Biochemist: The target is a bacterial Roadblock/LC7 domain-containing protein, with this sequence: MKLHPEAEAFCREKLGGLIDRCEGAYGAILSTIDGNELTAATQRELPTSRIAAMSSSLVALGETMAREARQQACKFVIVENSDGYAVTMRITPRLVLTSFAGKQANLGMLLSSSRATADVIASSVKTS

The starting binder is a nanobody, numbered sequentially along its chain: QVQLVESGGGLVQAGGSLRLSCAASGSTFSFISMGWYRQAPGKERELVAAINFSGRINYADSVKGRFTISRDNAKNTVYLQMNSLKPEDTAVYYCNFKLLLIEGTLLDVEPYWGKGTPVTVSS

Modelled complex:
């Protein structure tokens, strides 16, 4: 997989900004809806390629559940764990953002910071 | 459809100045870079100046200290102030804006080009 340096730099800066602005956040991964990692910013060792694949499945299930429950669009899939949070969201028809924070993080802040980052990236993508 | 419209070119005496501008229309995108290229007759198109998403600027060595790039993101407009112009600066100047392009596992850029504005610097 070949990454254009300018595109990668842009995405990594935005992911890094999410981590910097959200206290307790330690990872952010940009991936395709098909489960392929595009880039990531991390402060801890994470299996980012495997997480990208899992994020695709989480989004698909979340969207299906929202549709079956007639709740319209799925905004976030939130996994609350003993030691932290993972939040996954579709940001364009092809892109997924997944973020991680420790258990002392404010979940509301993680959600809002993730959405803000998602919106910036989405506004910079050529729509087809 | 993204459309780029350049303006500000023309004929100027050596030592003079020109200010080019280029605006994007037909979209509300946040471009990841904006810049200027030029092509003189018989030569390849070359970078003149670019400004990226973080405000970082890159100039060709031949124009450093004489040209200044700036932008207005609210108007999706980029500017090139060209001072101390030389006959060697004679070329067609093209603006270039870039967006992210995602295809399969490819993280790439999609360039958009203006039609070009001629600049002639007479000796």
């Amino acid at each position: 997989m070949k990454l254009h340096p300018e595109a990668e730099a842009f995405c990594r800066e935005k992911l890094g900004g999410l981590i910097d602005r959200c206290e307790g956040a330690y990872g952010a991964i940009l991936s395709t809806i098909d489960g392929n990692e595009l880039t990531a910013a991390t402060q801890r060792e994470l299996p980012t390629s495997r997480i990208a694949a899992m994020s695709s499945s989480l989004v698909a299930l979340g969207e299906t559940m929202a549709r079956e429950a007639r709740q319209q669009a799925c905004k976030f899939v939130i996994v609350e764990n003993s030691d932290g949070y993972a939040v996954t969201m579709r940001i364009t028809p092809r892109l997924v953002l997944t973020s991680f924070a420790g258990k002392q993080a404010n979940l509301g802040m993680l959600l809002s910071s993730s959405r803000a980052t998602a919106d910036v990236i989405a506004s910079s993508v050529k729509t087809s | 459809q993204v459309q780029l419209v350049e303006s500000g070119g023309g004929l100027v005496q050596a030592g003079g100045s020109l200010r080019l501008s280029c605006a994007a229309s037909g979209s509300t995108f946040s471009f990841i870079s904006m810049g200027w290229y030029r092509q003189a007759p018989g030569k390849e198109r070359e970078l003149v100046a670019a400004i990226n998403f973080s405000g970082r600027i890159n100039y060709a060595d031949s124009v450093k200290g004489r040209f200044t790039i700036s932008r207005d993101n609210a108007k999706n407009t980029v500017y090139l102030q060209m001072n101390s112009l030389k006959p060697e600066d004679t070329a067609v100047y093209y603006c270039n804006f870039k967006l992210l392009l995602i295809e399969g596992t490819l993280l790439d850029v999609e360039p958009y080009w203006g039609k070009g504005t001629p600049v002639t610097v007479s000796s």

Structural biologist: All the structures and effects on binding here are computed predictions, not measurements.

Biochemist: The first trial is T105G/L106G, in the binder's CDR3. Thr105 rests against the target's Met1 and Asn36, and Leu106 against its Lys2. What happens without these side chains?

Structural biologist: The predicted effect is positive, and this becomes the current lead. The glycines only graze the target, but the binder's Leu107 now reaches target Leu38, and its Asp108 meets Lys2, while its Val109 leaves Ala7. Glycine's flexibility may let the loop settle more comfortably, though neither change can be credited alone.

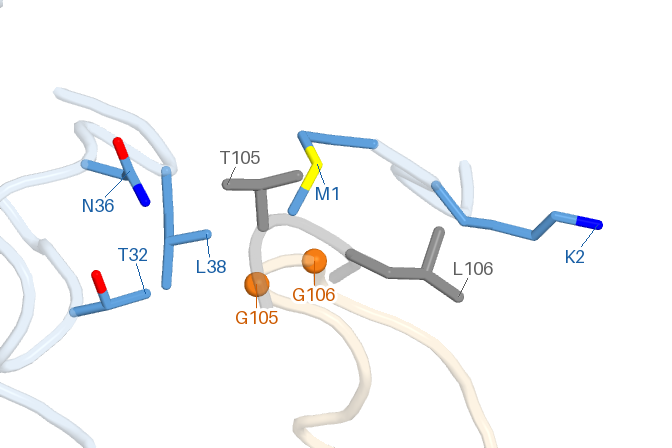
T105G/L106G beside target Met1, Lys2, Thr32, Asn36 and Leu38, with old side chains gray, new ones orange and target residues blue. These views use one predicted model apiece and draw its polar contacts as dashes; only those that persist from model to model count as bonds in the text.

Biochemist: What about K98R? Lys98, in CDR3, forms a salt bridge with Glu6 on a target helix.

Structural biologist: It is predicted to be tolerated, with no gain, so lysine stays. Arginine makes the same bridge, suggesting that either positive side chain can serve.

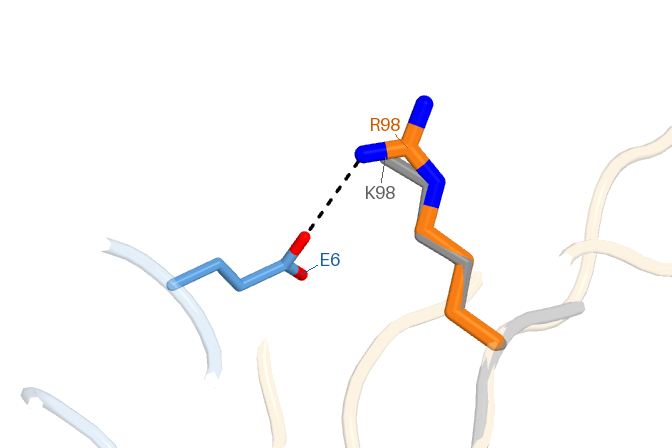
K98R beside target Glu6.

Biochemist: Next is I102F/E110D, both in CDR3. Ile102 lies against the target's Arg94 and Leu95, with a backbone hydrogen bond to Arg94. Glu110 forms a salt bridge with target Lys126.

Structural biologist: This ranks far worse and is dropped. The nanobody cannot be placed reliably, so there are no new contacts to interpret. The larger ring or the shorter acid could be responsible; this trial cannot separate them.

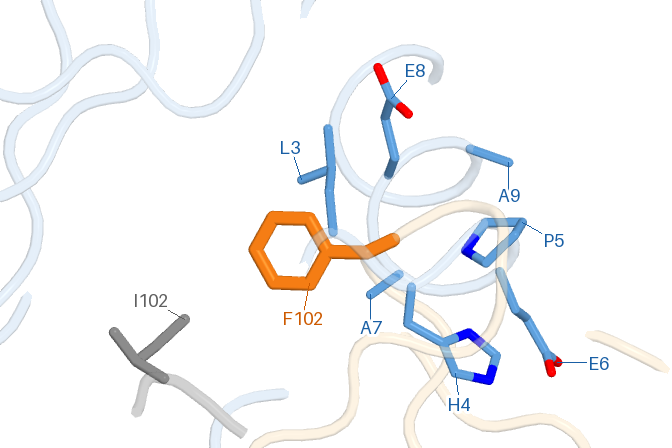
I102F overlaid on the earlier design's pose, with target residues Leu3 through Ala9.

Biochemist: And F29Y, in CDR1? In the current lead, Phe29 only brushes the target's Ser123, Val125, Lys126 and Thr127.

Structural biologist: That is predicted to strengthen binding, and it is carried forward. Tyr29 sits against Val125 and Lys126 and hydrogen-bonds to Thr127, including its backbone. The added hydroxyl probably gives a loosely placed ring a polar anchor on the target's tail.

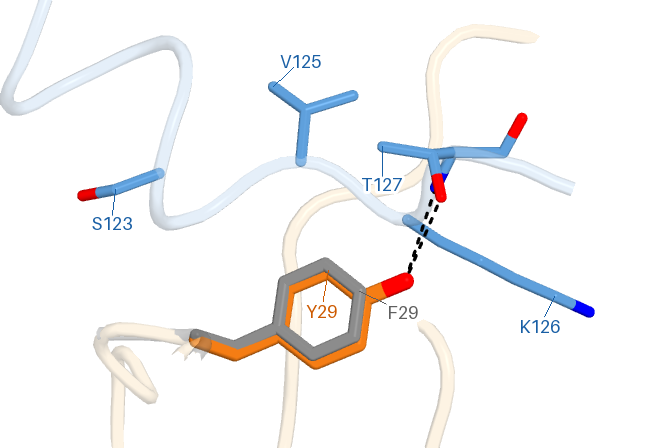
F29Y beside target Ser123, Val125, Lys126 and Thr127.

Biochemist: What does V109P/E110D do? The binder's Val109 touches target His4, and its Glu110 pairs with Lys126.

Structural biologist: Predicted affinity is much lower, so the current lead stands. Pro109 touches His4 and Glu6, and Asp110 keeps the salt bridge. But the binder's Leu107 loses its backbone hydrogen bonds to target Lys2 and His4, and its contact with Ala7. Proline's rigidity, aspartate's shorter reach, or both may pull the loop out of line.

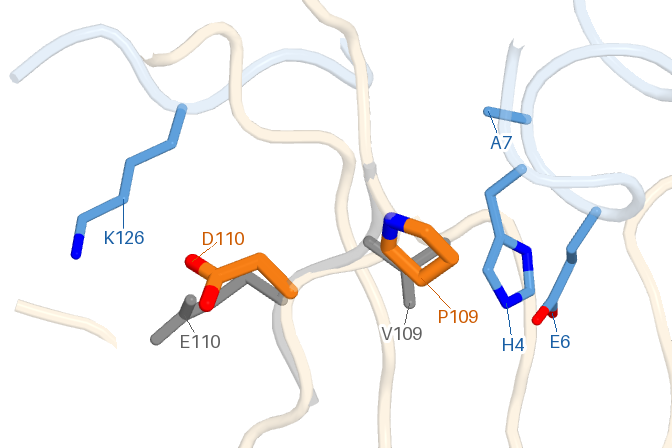
V109P/E110D beside target His4, Glu6, Ala7 and Lys126.

Biochemist: Then comes Y29M/L100D. Tyr29 holds the target's tail. Leu100, in CDR3, nestles among target Ala7, Phe10, Cys11, Ser124 and Val125, and bonds backbone to backbone with Ser124 and Lys126.

Structural biologist: The pair is predicted to be severely damaging and is discarded. No dependable binding arrangement emerges. Burying aspartate's charge in a largely hydrophobic pocket is probably costly, but methionine also lacks tyrosine's hydroxyl, so both may contribute.

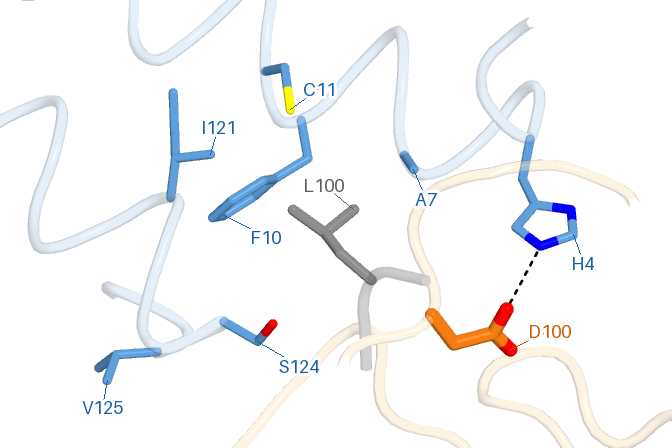
L100D among target His4, Ala7, Phe10, Cys11, Ile121, Ser124 and Val125.

Biochemist: How does S30N fare? Ser30, in CDR1, hydrogen-bonds to target Ser123 through side chain and backbone, and makes a backbone bond to Ser124.

Structural biologist: It ranks about the same, and serine stays. Asn30 loses the side-chain bond but still rests on Ser123 and keeps the backbone bonds, which seem to matter more at this helix end.

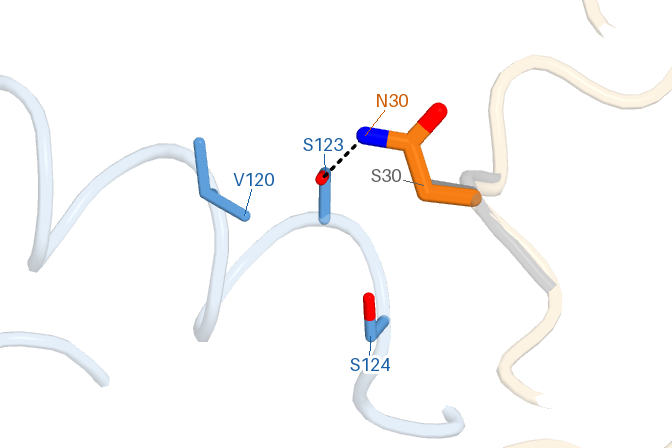
S30N beside target Val120, Ser123 and Ser124.

Biochemist: Now L107F/D108N, in CDR3. Leu107 fits against the target's Leu3, Ala7, Cys11 and Leu38, its backbone paired with Lys2 and His4. Asp108 only skims Lys2, His4 and Ala7.

Structural biologist: The predicted effect is negative, so neither is kept. Phe107 retains the hydrophobic contacts and adds target Glu8, but loses the backbone bond to Lys2. Asn108 leans on His4. The ring may displace the backbone, although losing the aspartate's charge could also matter.

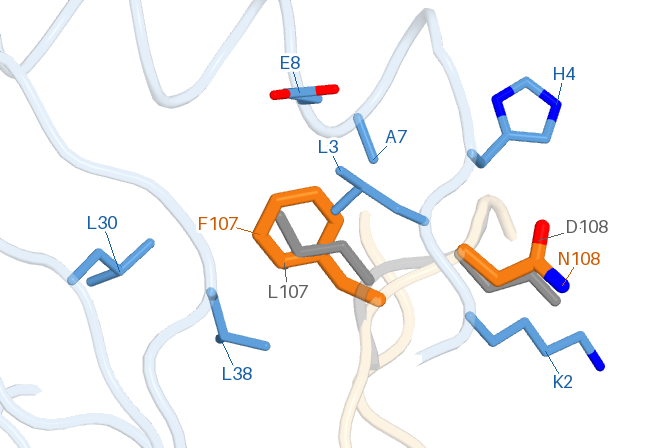
L107F/D108N beside target Lys2, Leu3, His4, Ala7, Glu8, Leu30 and Leu38.

Biochemist: What about L99Q? Leu99, in CDR3, lies against target Ser124 and Lys126.

Structural biologist: It is predicted to weaken binding greatly, and leucine stays. Gln99 keeps only Lys126, and the effect spreads to CDR1. Tyr29 loses its contact with Lys126 and its bond to the Thr127 backbone, while Ser30 loses its bond to Ser124. Leucine's nonpolar bulk apparently helps seat the target's tail against both loops.

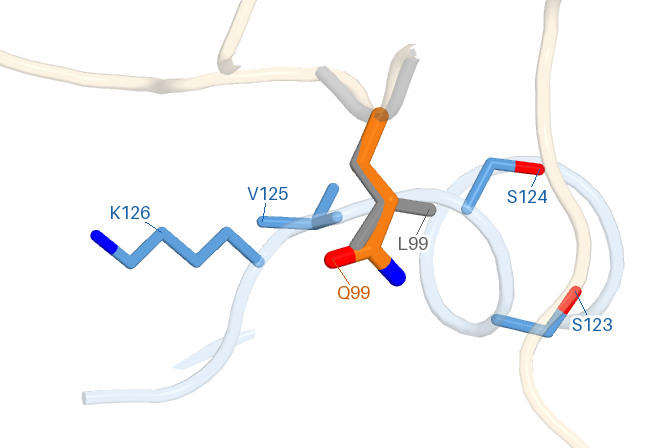
L99Q beside target Ser123, Ser124, Val125 and Lys126.

Biochemist: And L101I, nearby? The binder's Leu101 touches only target Lys126.

Structural biologist: The predicted effect is neutral, and the change is not adopted. Isoleucine keeps that contact, though the binder's Leu100 slips off target Cys11. Either isomer can presumably cover the hydrocarbon part of the lysine.

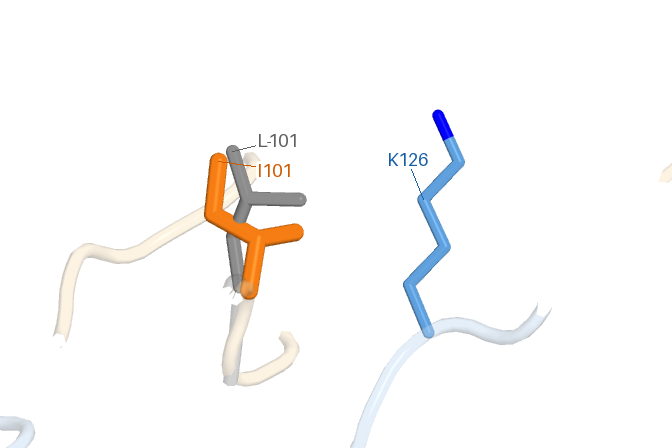
L101I beside target Lys126.

Biochemist: Next is L107M, replacing the binder leucine that sits against target Leu3, Ala7, Cys11 and Leu38.

Structural biologist: Predicted affinity is essentially unchanged, so leucine remains. Methionine keeps all those contacts and the backbone bonds to Lys2 and His4. A flexible hydrophobic chain seems to fit without disturbing the backbone.

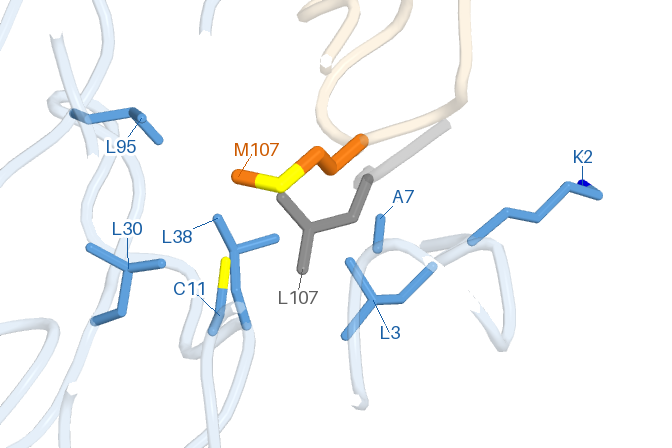
L107M among target Lys2, Leu3, Ala7, Cys11, Leu30, Leu38 and Leu95.

Biochemist: What happens with F53L/I102F? Phe53, in CDR2, covers Ala9, Phe10 and Glu13 on the target helix. Ile102 now touches target Arg94, Leu95 and Val125.

Structural biologist: The combination is predicted to be advantageous and becomes the current lead. Leu53 touches just Phe10, and the binder's Ser54 gains a hydrogen bond to Glu13. Phe102 reaches Thr32 as well as Arg94 and Leu95, leaving Val125. Elsewhere, binder Ser33 loses its bond to Glu6, Leu100 leaves Cys11, and Leu107 leaves Ala7. Leucine may make room for Ser54 while the ring fills more space, but their contributions are not separated. Phe102 is evidently acceptable here, which casts suspicion on E110D in their earlier pairing.

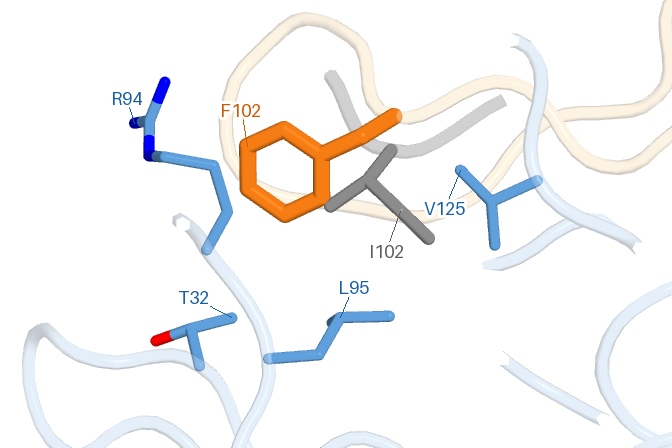
I102F beside target Thr32, Arg94, Leu95 and Val125.

Biochemist: Then K98R/E110D, altering the binder's salt bridges to target Glu6 and Lys126?

Structural biologist: It ranks far worse, with no trustworthy placement, and is set aside. K98R alone was tolerated in an earlier design, whereas every variant carrying E110D has fallen sharply. Glutamate's extra length probably matters, though E110D is never tested alone.

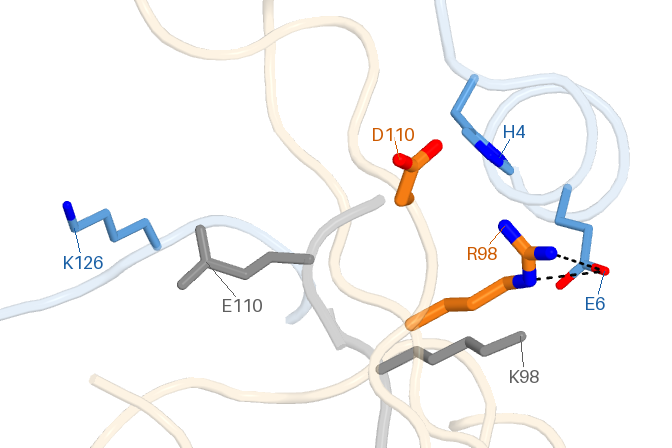
K98R/E110D beside target His4, Glu6 and Lys126.

Biochemist: What about I32A/L53E? Ile32 in CDR1 and Leu53 in CDR2 both press on target Phe10.

Structural biologist: The predicted effect is strongly negative, and the current lead stands. The binder's position becomes uncertain. Alanine would cover less of Phe10, and glutamate would put a charge beside that ring and near the target's acidic Glu13. Either could explain the loss.

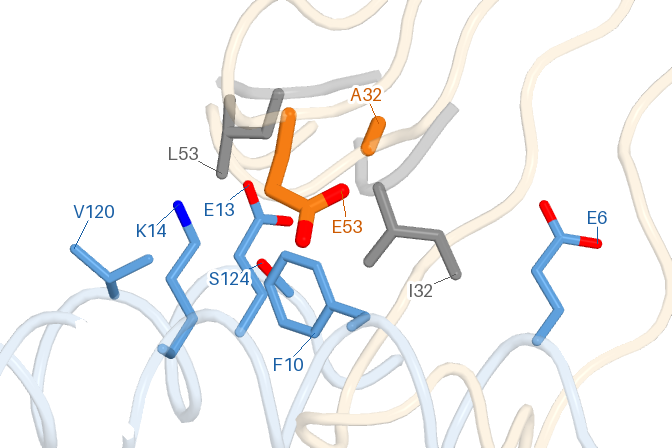
I32A/L53E overlaid on the earlier design's pose, with target Glu6, Phe10, Glu13, Lys14, Val120 and Ser124.

Biochemist: And F102Y? The binder's Phe102 rests on target Thr32, Arg94 and Leu95.

Structural biologist: It ranks level with the current lead, so phenylalanine stays. Tyr102 keeps Arg94 and Leu95 but leaves Thr32, while the binder's Leu107 picks up Leu95. Unlike at position 29, the hydroxyl finds no bonding partner on the target, which may be why it adds nothing.

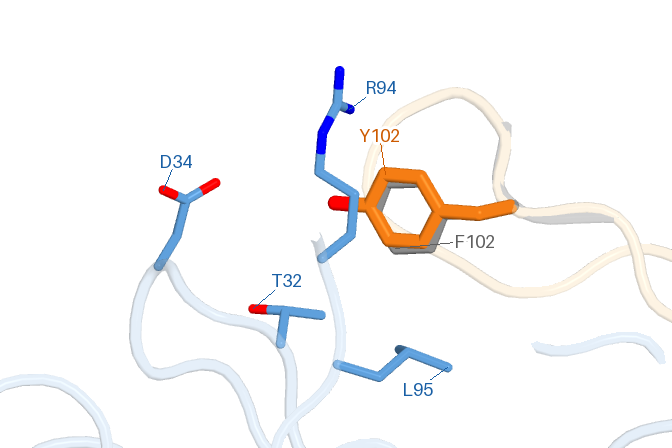
F102Y beside target Thr32, Asp34, Arg94 and Leu95.

Biochemist: How about G106F/V109Q? In CDR3, Gly106 lightly brushes the target's Met1, Lys2 and Leu38, and Val109 now contacts its His4, Glu6 and Ala7.

Structural biologist: Predicted affinity is lower, and both are dropped. Phe106 lies against Lys2, and Gln109 hydrogen-bonds to His4 and Glu6 but leaves Ala7. The binder's Phe102, Leu107 and Asp108 also gain contacts, so the contacts don't explain the decline. Lost glycine flexibility or the cost of stripping water from glutamine might.

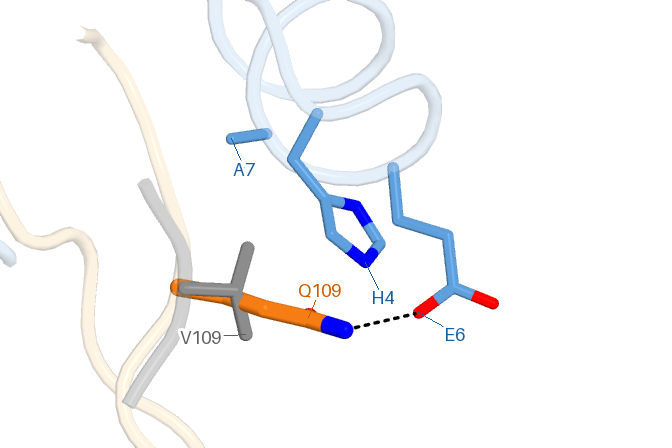
V109Q beside target His4, Glu6 and Ala7.

Biochemist: Now L53V/L100F. The binder's Leu53 touches target Phe10, and its Leu100 sits among Ala7, Phe10, Ser124 and Val125.

Structural biologist: This is predicted to weaken binding greatly and is not kept. Val53 still touches Phe10, and Phe100 retains leucine's contacts and backbone bonds while adding Glu6. However, binder Leu107 shifts from Leu38 to Val125, and Val109 loses Ala7. The ring may crowd the pocket and displace its neighbours, though the smaller valine could share responsibility.

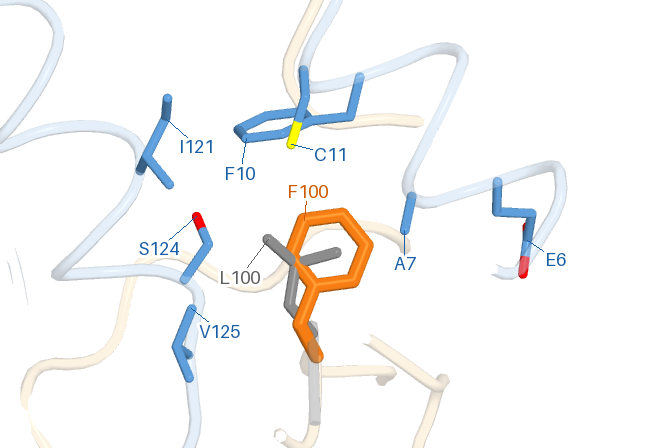
L100F among target Glu6, Ala7, Phe10, Cys11, Ile121, Ser124 and Val125.

Biochemist: Which design comes out best overall?

Structural biologist: The one carrying F29Y/F53L/I102F/T105G/L106G. It ranks far better than the start, and its predicted interface is confident. Its sequence is: QVQLVESGGGLVQAGGSLRLSCAASGSTYSFISMGWYRQAPGKERELVAAINLSGRINYADSVKGRFTISRDNAKNTVYLQMNSLKPEDTAVYYCNFKLLLFEGGGLDVEPYWGKGTPVTVSS

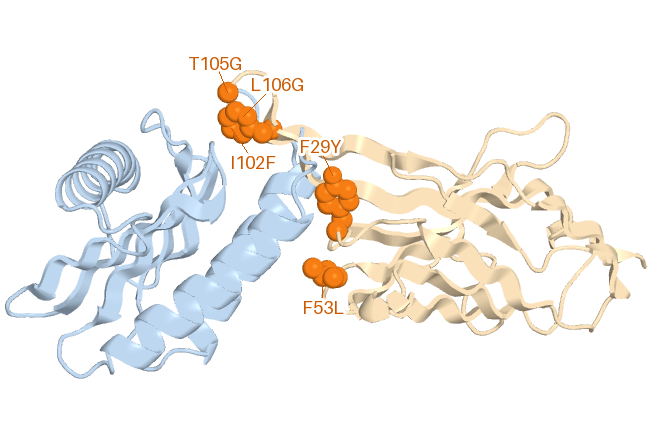
The whole final complex, with the target pale blue, the binder pale orange, and side chains that differ from the start as orange spheres.

Biochemist: So what does this target want from a binder?

Structural biologist: The predictions favor a hydrophobic core held by backbone hydrogen bonds. Binder Leu100 sits between the target's first helix and its tail, while Leu107, or methionine there, covers Leu3 and Leu38. Binder Ile32 and Leu53 cover target Phe10, and an aromatic ring at 102 suits Arg94 and Leu95. Glycines at 105 and 106 are favored as a pair.

Along the target's tail, the predictions favor Tyr29 bonding to Thr127, a nonpolar Leu99, and the backbone bonds of residue 30. Charges complete the rim: lysine or arginine at 98 for target Glu6, and glutamate at 110 for Lys126. In the best design, binder Ser54 and Arg56 also engage target Glu13.

The clearest thing to avoid is glutamine at 99. With less certainty, since they come only in pairs, the predictions also disfavor aspartate at 110, charges at 53 or 100, alanine at 32, phenylalanine at 100, 106 or 107, and proline or glutamine at 109.